# Reading an antibody interface with a HicA family toxin

The target, a type II toxin-antitoxin system HicA family toxin: MPRGTFSGRDVVKVLVNVGGFEWRRTTGDHAQLYYQHPTNESDRRHVTVPLHDELKTGTLRSIADDAGANDFAAFCEWLDRNS

The starting antibody Fv: VH: QVQLVQSGAEVKKPGSSVKVSCKASGYTFTIHDLSWVRQAPGQGLEYLGIIDPFLGLINYNEKFKGRVTITADKSTSTAYMELSSLRSEDTAVYYCAREPGKSSGSDEDAFVWGQGTMVTVSS VL: DVVMTQSPLSLPVTLGQPASISCRSSQSLLDFDGKTYLYWFQQRPGQSPRRLIYEVSNRDSGVPDRFSGSGSGTDFTLKISRVEAEDVGVYYCMQRFKQPGTFGQGTKLEIK

Predicted complex (target, then binder):
Amino acid sequence: MPRGTFSGRDVVKVLVNVGGFEWRRTTGDHAQLYYQHPTNESDRRHVTVPLHDELKTGTLRSIADDAGANDFAAFCEWLDRNS
Amino acid sequence: QVQLVQSGAEVKKPGSSVKVSCKASGYTFTIHDLSWVRQAPGQGLEYLGIIDPFLGLINYNEKFKGRVTITADKSTSTAYMELSSLRSEDTAVYYCAREPGKSSGSDEDAFVWGQGTMVTVSS
Amino acid sequence: DVVMTQSPLSLPVTLGQPASISCRSSQSLLDFDGKTYLYWFQQRPGQSPRRLIYEVSNRDSGVPDRFSGSGSGTDFTLKISRVEAEDVGVYYCMQRFKQPGTFGQGTKLEIK
């Protein structure tokens, strides 16, 4: 079973380094990430990640949805594999 | 008081490298991004790249990708920019700048600039 | 890259008169968070640049109220209501909408 808790820092690094997200900026304690599908112009995603040491499950679920994940457990496994 | 203090002026030959340091003080180094900007004599400002010292993420201006390396040392609160394969057109003043940051403060939306480092490339 | 285009590039002004500098971006600088990532910088002769205006219209601390910024989308303006001798220098617009950040070419303000 993948772990159910992740830091914001780890989530950002996986989304950027593996997930193809662009780091646009960090303001306050949040990183702002952007994804543009290379061939589907309408598939654009914006993800804001709080940079807390431990993200609450509800926050992580919201991040997964914004990142385009269809399955939260699979998203967490993907994070665990790549962090 | 927030300060960015850069290393001194350098004279370099074409084909060599230069590494400019930027020592930060007066704030928590990891909560602000640091960018590097240059200005050739009589010319405008040109962005080289940016580093987030907390995330370890770097973005380079594509014009300089492959020749520029930006790093940070959190233990000394110092950022570095190294430019390789120097040419005469790389003669410029190089600035580091603290981007508006992750934390609240009286100047949280302000850039803070270093004093600049003149790099002269001549044969 | 987002291209920033300034006009005029040279701006001679009589002391006490107003000055106006235009900046146009190649794409909208309004992001999904409702903020517009357009900034104005001043560089006095022999000095490092200094930010004057952030997010279109907000003056930095210590910037005189004779400086004002306006605009939206792709078209922005910096105004100086009454030019003073200390205002001599080069003015740059800059975007932080996406990386890499980019500057306009600069507008050199001089007293004529």
């Amino acid at each position: 079973m993948p772990r159910g808790t992740f830091s914001g820092r780890d989530v950002v690094k996986v989304l950027v380094n593996v997930g193809g997200f662009e780091w646009r900026r960090t303001t306050g304690d949040h990183a702002q990430l952007y994804y543009q599908h290379p061939t589907n112009e309408s598939d654009r995603r914006h993800v804001t990640v709080p940079l807390h040491d431990e993200l609450k499950t509800g926050t992580l679920r919201s991040i997964a949805d914004d990142a385009g994940a269809n399955d939260f457990a699979a998203f967490c496994e993907w994070l665990d594999r790549n962090s | 008081q927030v300060q960015l203090v850069q290393s001194g002026a350098e004279v370099k030959k074409p084909g060599s490298s230069v590494k400019v340091s930027c020592k930060a003080s007066g704030y928590t180094f990891t909560i602000h991004d640091l960018s590097w900007v240059r200005q050739a004599p009589g010319q405008g400002l040109e962005y080289l790249g940016i580093i987030d010292p907390f995330l370890g993420l770097i973005n380079y201006n594509e014009k300089f990708k492959g020749r520029v390396t930006i790093t940070a040392d959190k233990s000394t609160s110092t950022a570095y920019m190294e430019l390789s394969s120097l040419r005469s057109e790389d003669t410029a003043v190089y600035y580091c700048a603290r981007e508006p940051g992750k934390s609240s403060g009286s100047d949280e939306d302000a850039f803070v600039w270093g004093q600049g480092t003149m790099v002269t490339v001549s044969s | 890259d987002v291209v920033m285009t300034q006009s005029p590039l040279s701006l001679p002004v009589t002391l006490g008169q107003p000055a106006s500098i235009s900046c146009r971006s190649s794409q909208s600088l309004l992001d999904f968070d409702g903020k517009t990532y357009l900034y104005w910088f001043q560089q006095r002769p022999g000095q490092s640049p200094r930010r004057l205006i952030y997010e279109v219209s907000n003056r930095d601390s210590g910037v005189p109220d004779r400086f004002s910024g306006s605009g939206s989308g792709t078209d922005f303006t910096l105004k100086i209501s009454r030019v003073e001798a200390e205002d001599v220098g080069v003015y740059y617009c800059m975007q932080r909408f996406k990386q890499p950040g980019t500057f306009g070419q600069g507008t050199k303000l001089e007293i004529k």

The site spanned a target helix (R9 to N17), a strand (E22 to T27), the loop residues G28 and D29, and nearby Q32, H46 and L51. Antibody residues are marked heavy-chain or light-chain, and all others belong to the target. Numbering is sequential along each chain.

All structures and effects here are a model's predictions, plausible but untested by experiment. Each design was made from, and compared with, the best so far, called the template.

## CDR-H3 and the light-chain loops

Design 1 combined heavy-chain K102R with light-chain D33K. The original lysine lay against T26, G28 and L51 and shared a backbone hydrogen bond with D29, while the aspartate hydrogen-bonded to Q32. The modelled interface deteriorated sharply, leaving no reliable pose. Added positive charge near R24 and R25 may have contributed.

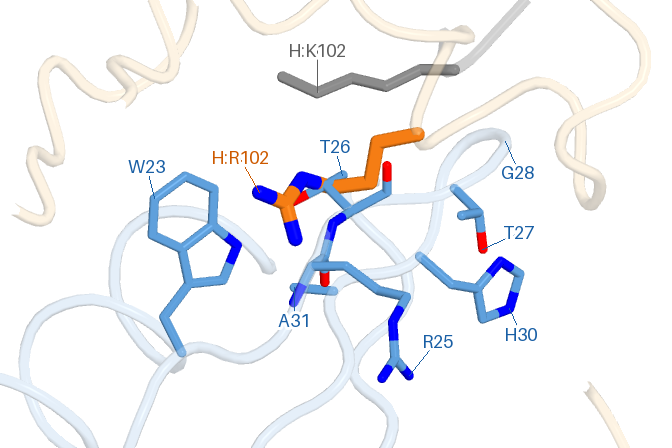
Heavy-chain K102R on the template's pose near T26 and G28, with the old side chain gray, the new one orange and target residues blue. Dashes in these pictures mark polar contacts in a single prediction; the text follows the consensus of the predictions, so the two can differ.

Design 2 changed the same positions, with heavy-chain K102S and light-chain D33S, and added light-chain Q99T. That glutamine touched W23 and hydrogen-bonded to the backbone of W23 and R24. Binding was predicted to be greatly impaired. The antibody could not be placed confidently, perhaps partly because threonine lacked glutamine's reach.

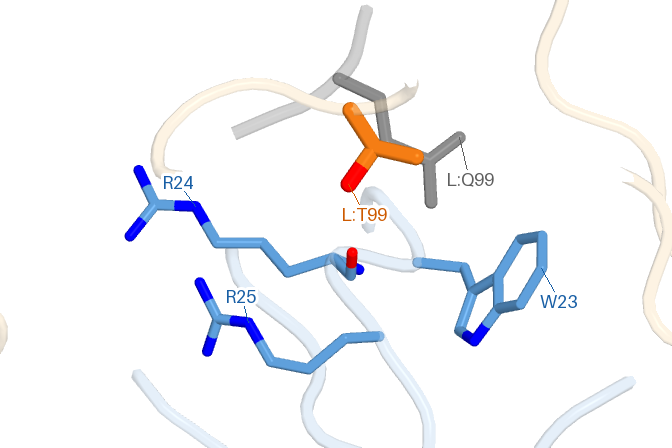
Light-chain Q99T on the template's pose beside W23, R24 and R25.

Design 3 carried light-chain F32G and F97R. The first phenylalanine rested on H46; the second lay against R24, with a backbone hydrogen bond to R25. By the model, this design was less likely to bind. Its pose was uncertain, but an arginine beside R24 could have been repelled.

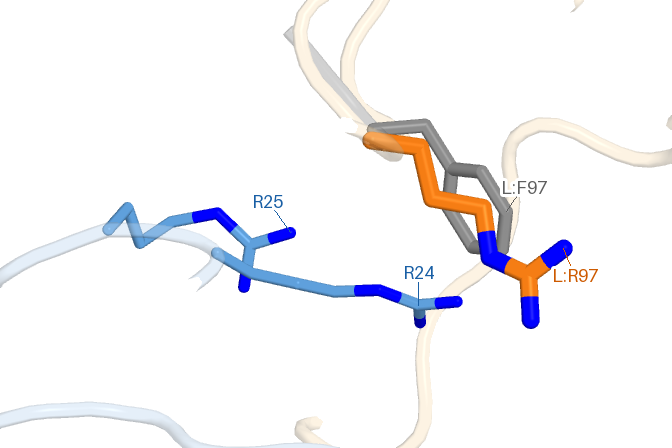
Light-chain F97R beside R24 and R25.

Design 4 joined heavy-chain P100H, where proline grazed T26, to light-chain D33H and F97W, at the contacts with Q32 and R24. The modelled interface deteriorated. No dependable pose emerged to explain why.

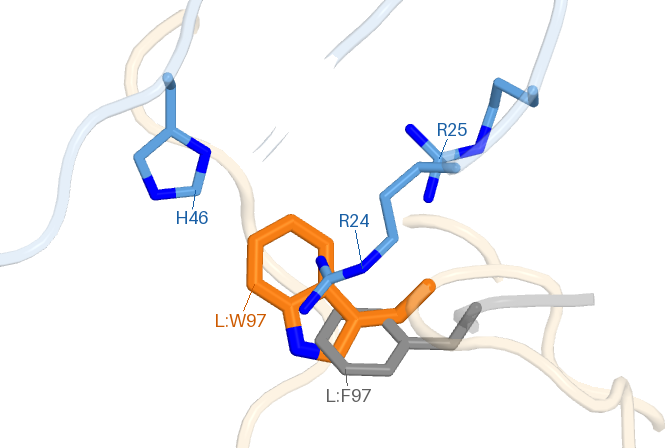
Light-chain F97W with R24, R25 and H46.

## CDR-H2, the helix and W23

Design 5 paired heavy-chain D52W and K102E. The aspartate touched W23 and hydrogen-bonded to T26, and the lysine met the G28 loop. Together they were predicted to impair binding. The geometry was unresolved, although tryptophan may have been too bulky beside W23.

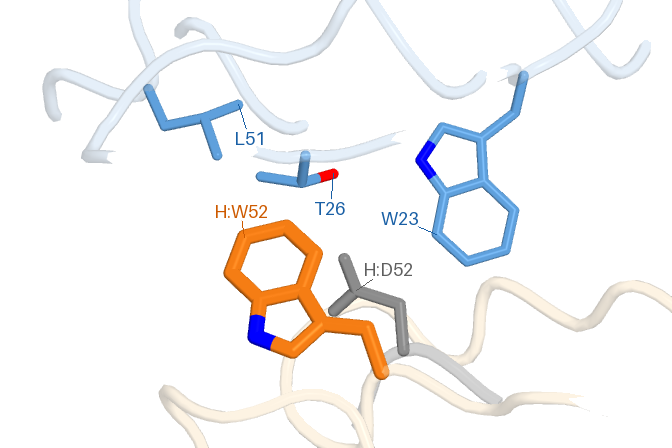
Heavy-chain D52W on the template's pose near W23, T26 and L51.

Design 6 introduced heavy-chain L55Q and K102Q with light-chain F32R. The leucine nestled against R9 and V12, the lysine against the G28 loop, and the phenylalanine against H46. Binding became much less likely in the model, which gave no trustworthy pose. Losing a nonpolar partner for V12 was one possible cause.

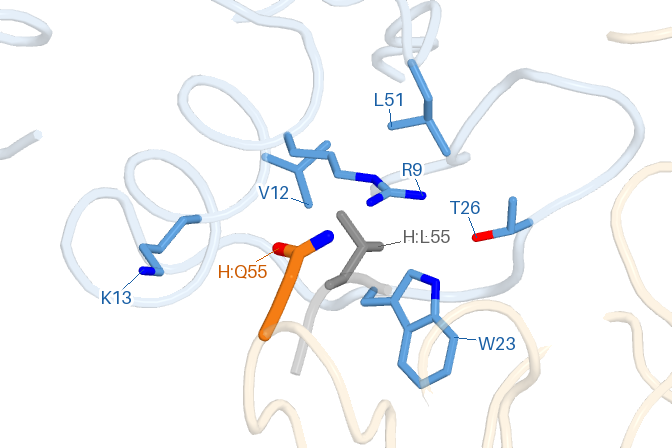
Heavy-chain L55Q near R9, V12 and W23.

Design 7 made heavy-chain F54L, at the contact with R9 and L51, and heavy-chain L57F, at the contact with V16 and W23. The modelled interface deteriorated, and its arrangement became uncertain. Both substitutions preserved hydrophobicity, suggesting that shape mattered too.

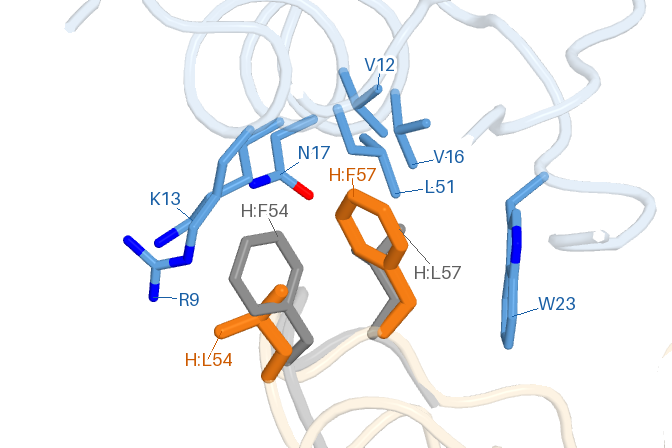
Heavy-chain F54L and L57F on the template's pose near R9, V16, W23 and L51.

## The arginine pair and the G28 loop

Design 8 brought together light-chain D31Y and Q99A. The aspartate formed salt bridges with R24 and R25, and the glutamine held the strand's backbone. These substitutions were predicted to impair binding severely. No pose was convincing, but tyrosine lacks the charge and alanine the hydrogen-bonding side chain, so either loss could have mattered.

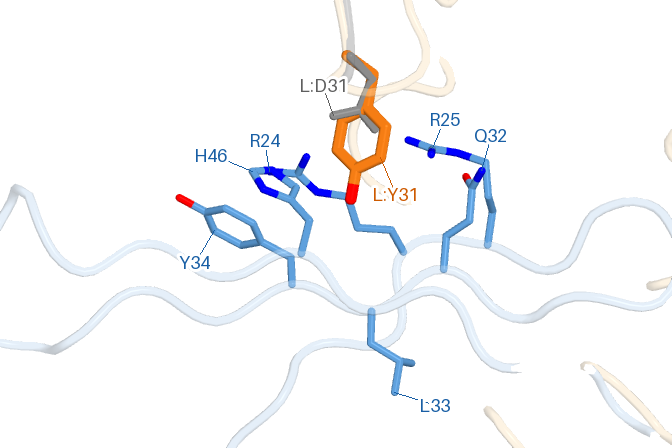
Light-chain D31Y on the template's pose beside R24 and R25.

Design 9 combined heavy-chain G101R with light-chain R96G. The old residues made backbone hydrogen bonds to G28 and R25, respectively. The modelled interface improved greatly, and this design became the template.

The new arginine kept the backbone bond, gained another to the G28 backbone, and lay against T26 and G28, while the new glycine only brushed R25. Heavy-chain N59 replaced light-chain Q99 in bonding to the W23 backbone. Better loop contact and less positive charge near R25 were both plausible reasons, and could not be separated.

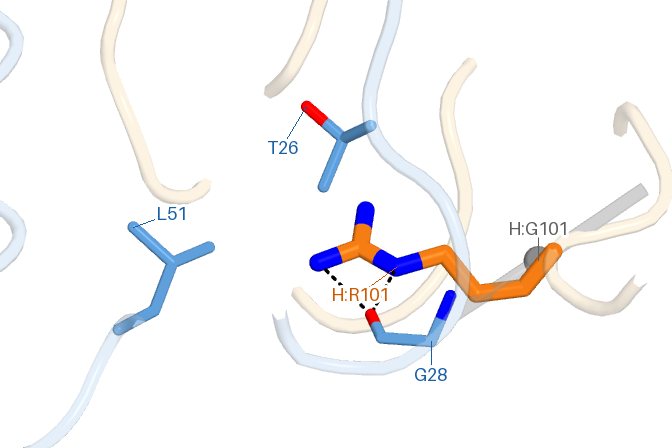
Heavy-chain G101R with T26, G28 and L51.

Design 10 made light-chain F32Q, G96Y and Q99E. In the template, the phenylalanine touched Q32 and H46, the glycine skimmed R25, and the glutamine rested on W23 and R25. By the model, binding was far less likely. Without a credible pose the cause stayed open, though tyrosine might have crowded R25.

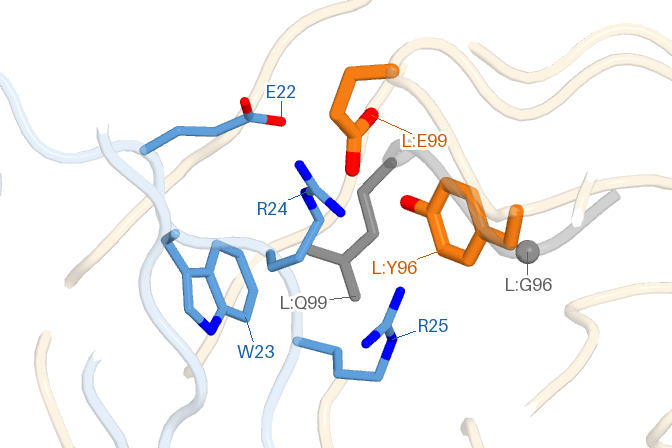
Light-chain Q99E and G96Y on the template's pose along E22 to R25.

Design 11 carried heavy-chain R101T and K102H with light-chain Q99V. The arginine engaged T26 and G28, the lysine now scarcely reached T27, and the glutamine touched W23 and R25. The modelled interface deteriorated. Threonine retained only the backbone bond to G28, histidine met T27, and valine touched W23 and R24. Heavy-chain N59 lost its bond to W23, which, with the arginine's missing contacts, may have outweighed the gains.

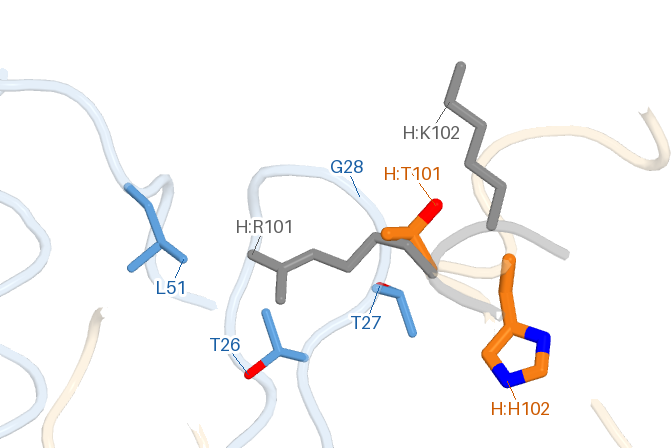
Heavy-chain R101T and K102H near T26, T27 and G28.

## CDR-H2 and its partners across the site

Design 12 paired heavy-chain L57F, where leucine contacted V16 and W23, with light-chain F97N, where phenylalanine covered R24. A large loss of binding was predicted, with no reliable placement. Crowding near V16 or loss of the ring against R24 could have been responsible.

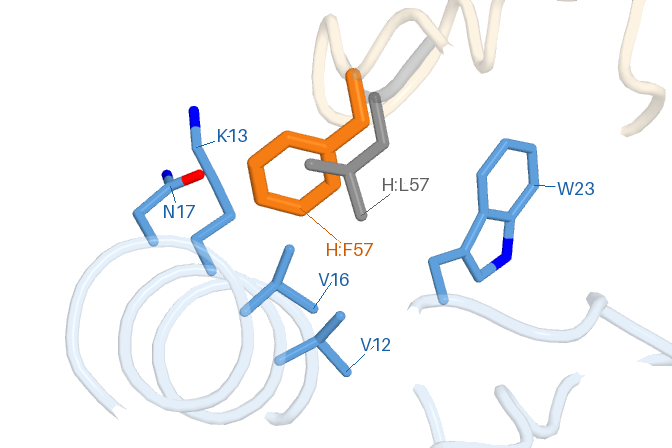
Heavy-chain L57F on the template's pose near V16 and W23.

Design 13 introduced heavy-chain G56D and K102D. The glycine had no consistent target contact, and the lysine only grazed T27. The pair was predicted to improve binding and was carried forward. Heavy-chain D56 made a backbone hydrogen bond to K13, and heavy-chain D102 bonded to the G28 backbone. Either bond may have helped, as may negative charge near the basic helix.

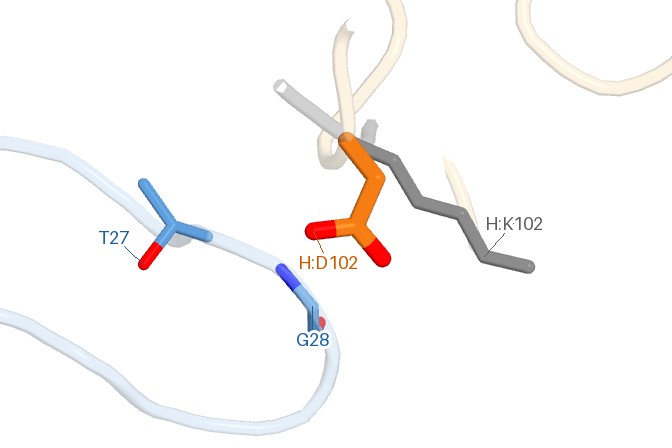
Heavy-chain K102D beside T27 and G28.

Design 14 combined heavy-chain L57Y and N59M with light-chain G96E. The leucine touched V16 and W23, the asparagine bonded to the W23 backbone, and the glycine brushed R25. The modelled interface deteriorated markedly. Tyrosine kept leucine's partners and glutamate hardly engaged R25. Methionine touched W23 without the hydrogen bond, and heavy-chain D56 lost its bond to K13, so missing polar contacts possibly contributed.

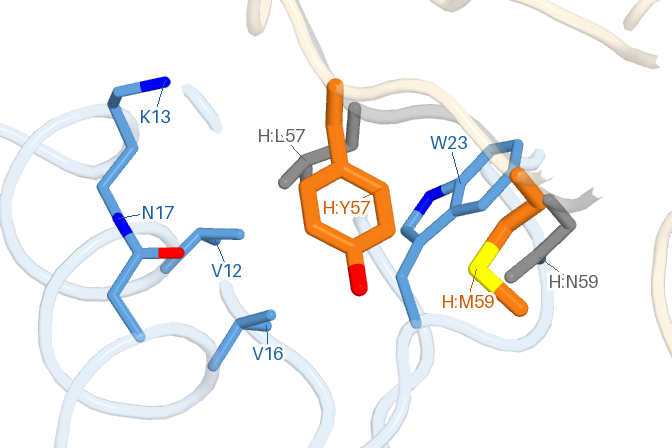
Heavy-chain L57Y and N59M near K13, V16 and W23.

## CDR-L1 and the H46 edge

Design 15 made light-chain F32L and Y37D. The phenylalanine contacted Q32 and H46, while the tyrosine both lay against R25 and hydrogen-bonded to it. The model judged binding much less likely. Leucine still reached H46 and aspartate formed a salt bridge with R25, but heavy-chain R101 lost contact with T26 and T27. The salt bridge may have been a poor trade for the tyrosine ring.

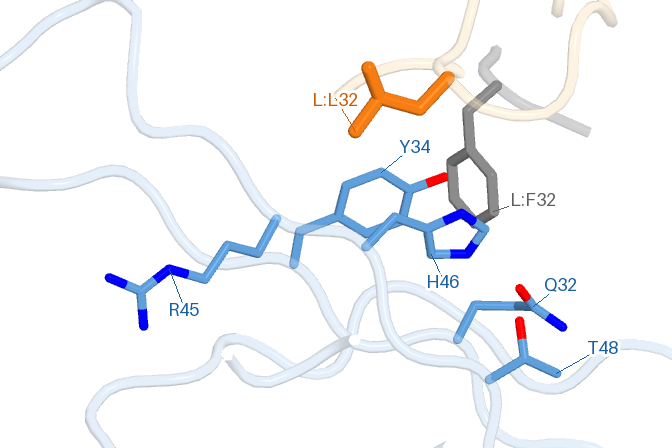
Light-chain F32L near target Q32 and H46.

Design 16 joined heavy-chain I31K and D52S to light-chain F32Q. The isoleucine had no lasting target contact, the aspartate touched W23 and bonded to T26, and the phenylalanine met Q32 and H46. The modelled interface improved, and all three substitutions were kept.

Lysine found no steady partner, serine kept the W23 contact without the T26 bond, and glutamine rested on H46. These local contacts did not explain the gain, though a new salt bridge from heavy-chain R101 to D29 might have. Light-chain F32Q had also appeared in design 10, showing why a combined result cannot grade a single substitution.

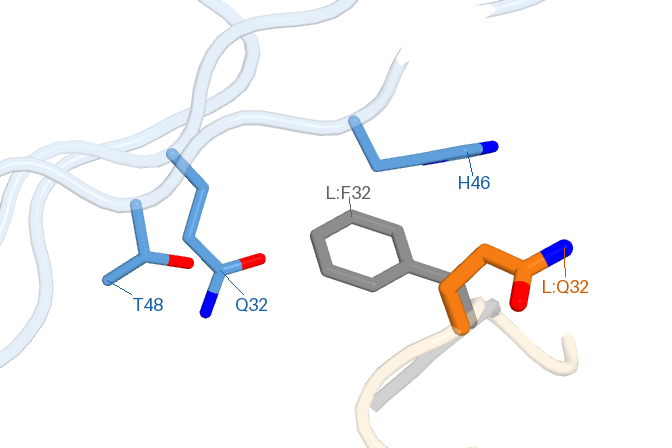
Light-chain F32Q near target Q32, H46 and T48.

## The whole interface

Design 16 was the best overall and, by the model, far more likely to bind than the start. It carried heavy-chain I31K, D52S, G56D, G101R and K102D, with light-chain F32Q and R96G.

Its sequence: VH: QVQLVQSGAEVKKPGSSVKVSCKASGYTFTKHDLSWVRQAPGQGLEYLGIISPFLDLINYNEKFKGRVTITADKSTSTAYMELSSLRSEDTAVYYCAREPRDSSGSDEDAFVWGQGTMVTVSS VL: DVVMTQSPLSLPVTLGQPASISCRSSQSLLDQDGKTYLYWFQQRPGQSPRRLIYEVSNRDSGVPDRFSGSGSGTDFTLKISRVEAEDVGVYYCMQGFKQPGTFGQGTKLEIK

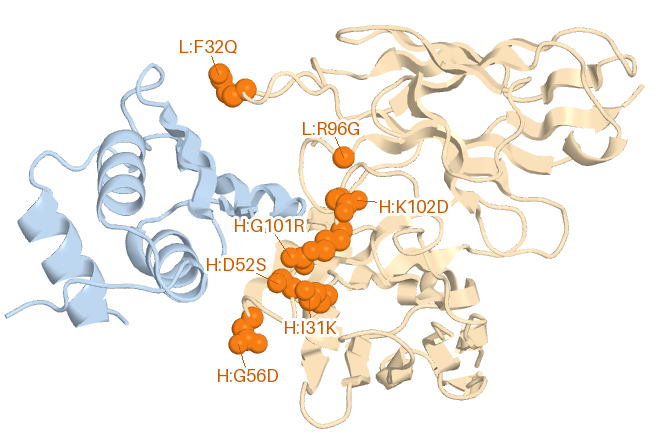
The final complex, with the target pale blue, the antibody pale orange and side chains that differ from the start as orange spheres.

No substitution was tested alone, so the lessons remained inferences. Against the helix and W23, the predictions favored hydrophobic heavy-chain F54, L55 and L57, with small heavy-chain S52 alongside and heavy-chain N59 bonding to the backbone. They also favored locally matched charge: heavy-chain D56 facing R9, heavy-chain R101 reaching G28 and D29, and light-chain D31 meeting R24 and R25. Around that arginine pair, they favored aromatic light-chain Y37 and F97, polar light-chain Q99, tiny light-chain G96, and light-chain D33 bonding to target Q32.

The predictions argued against aromatic bulk at heavy-chain positions 52 and 57, added positive charge near R24 and R25, and giving up the rings and amides that held the target's strand.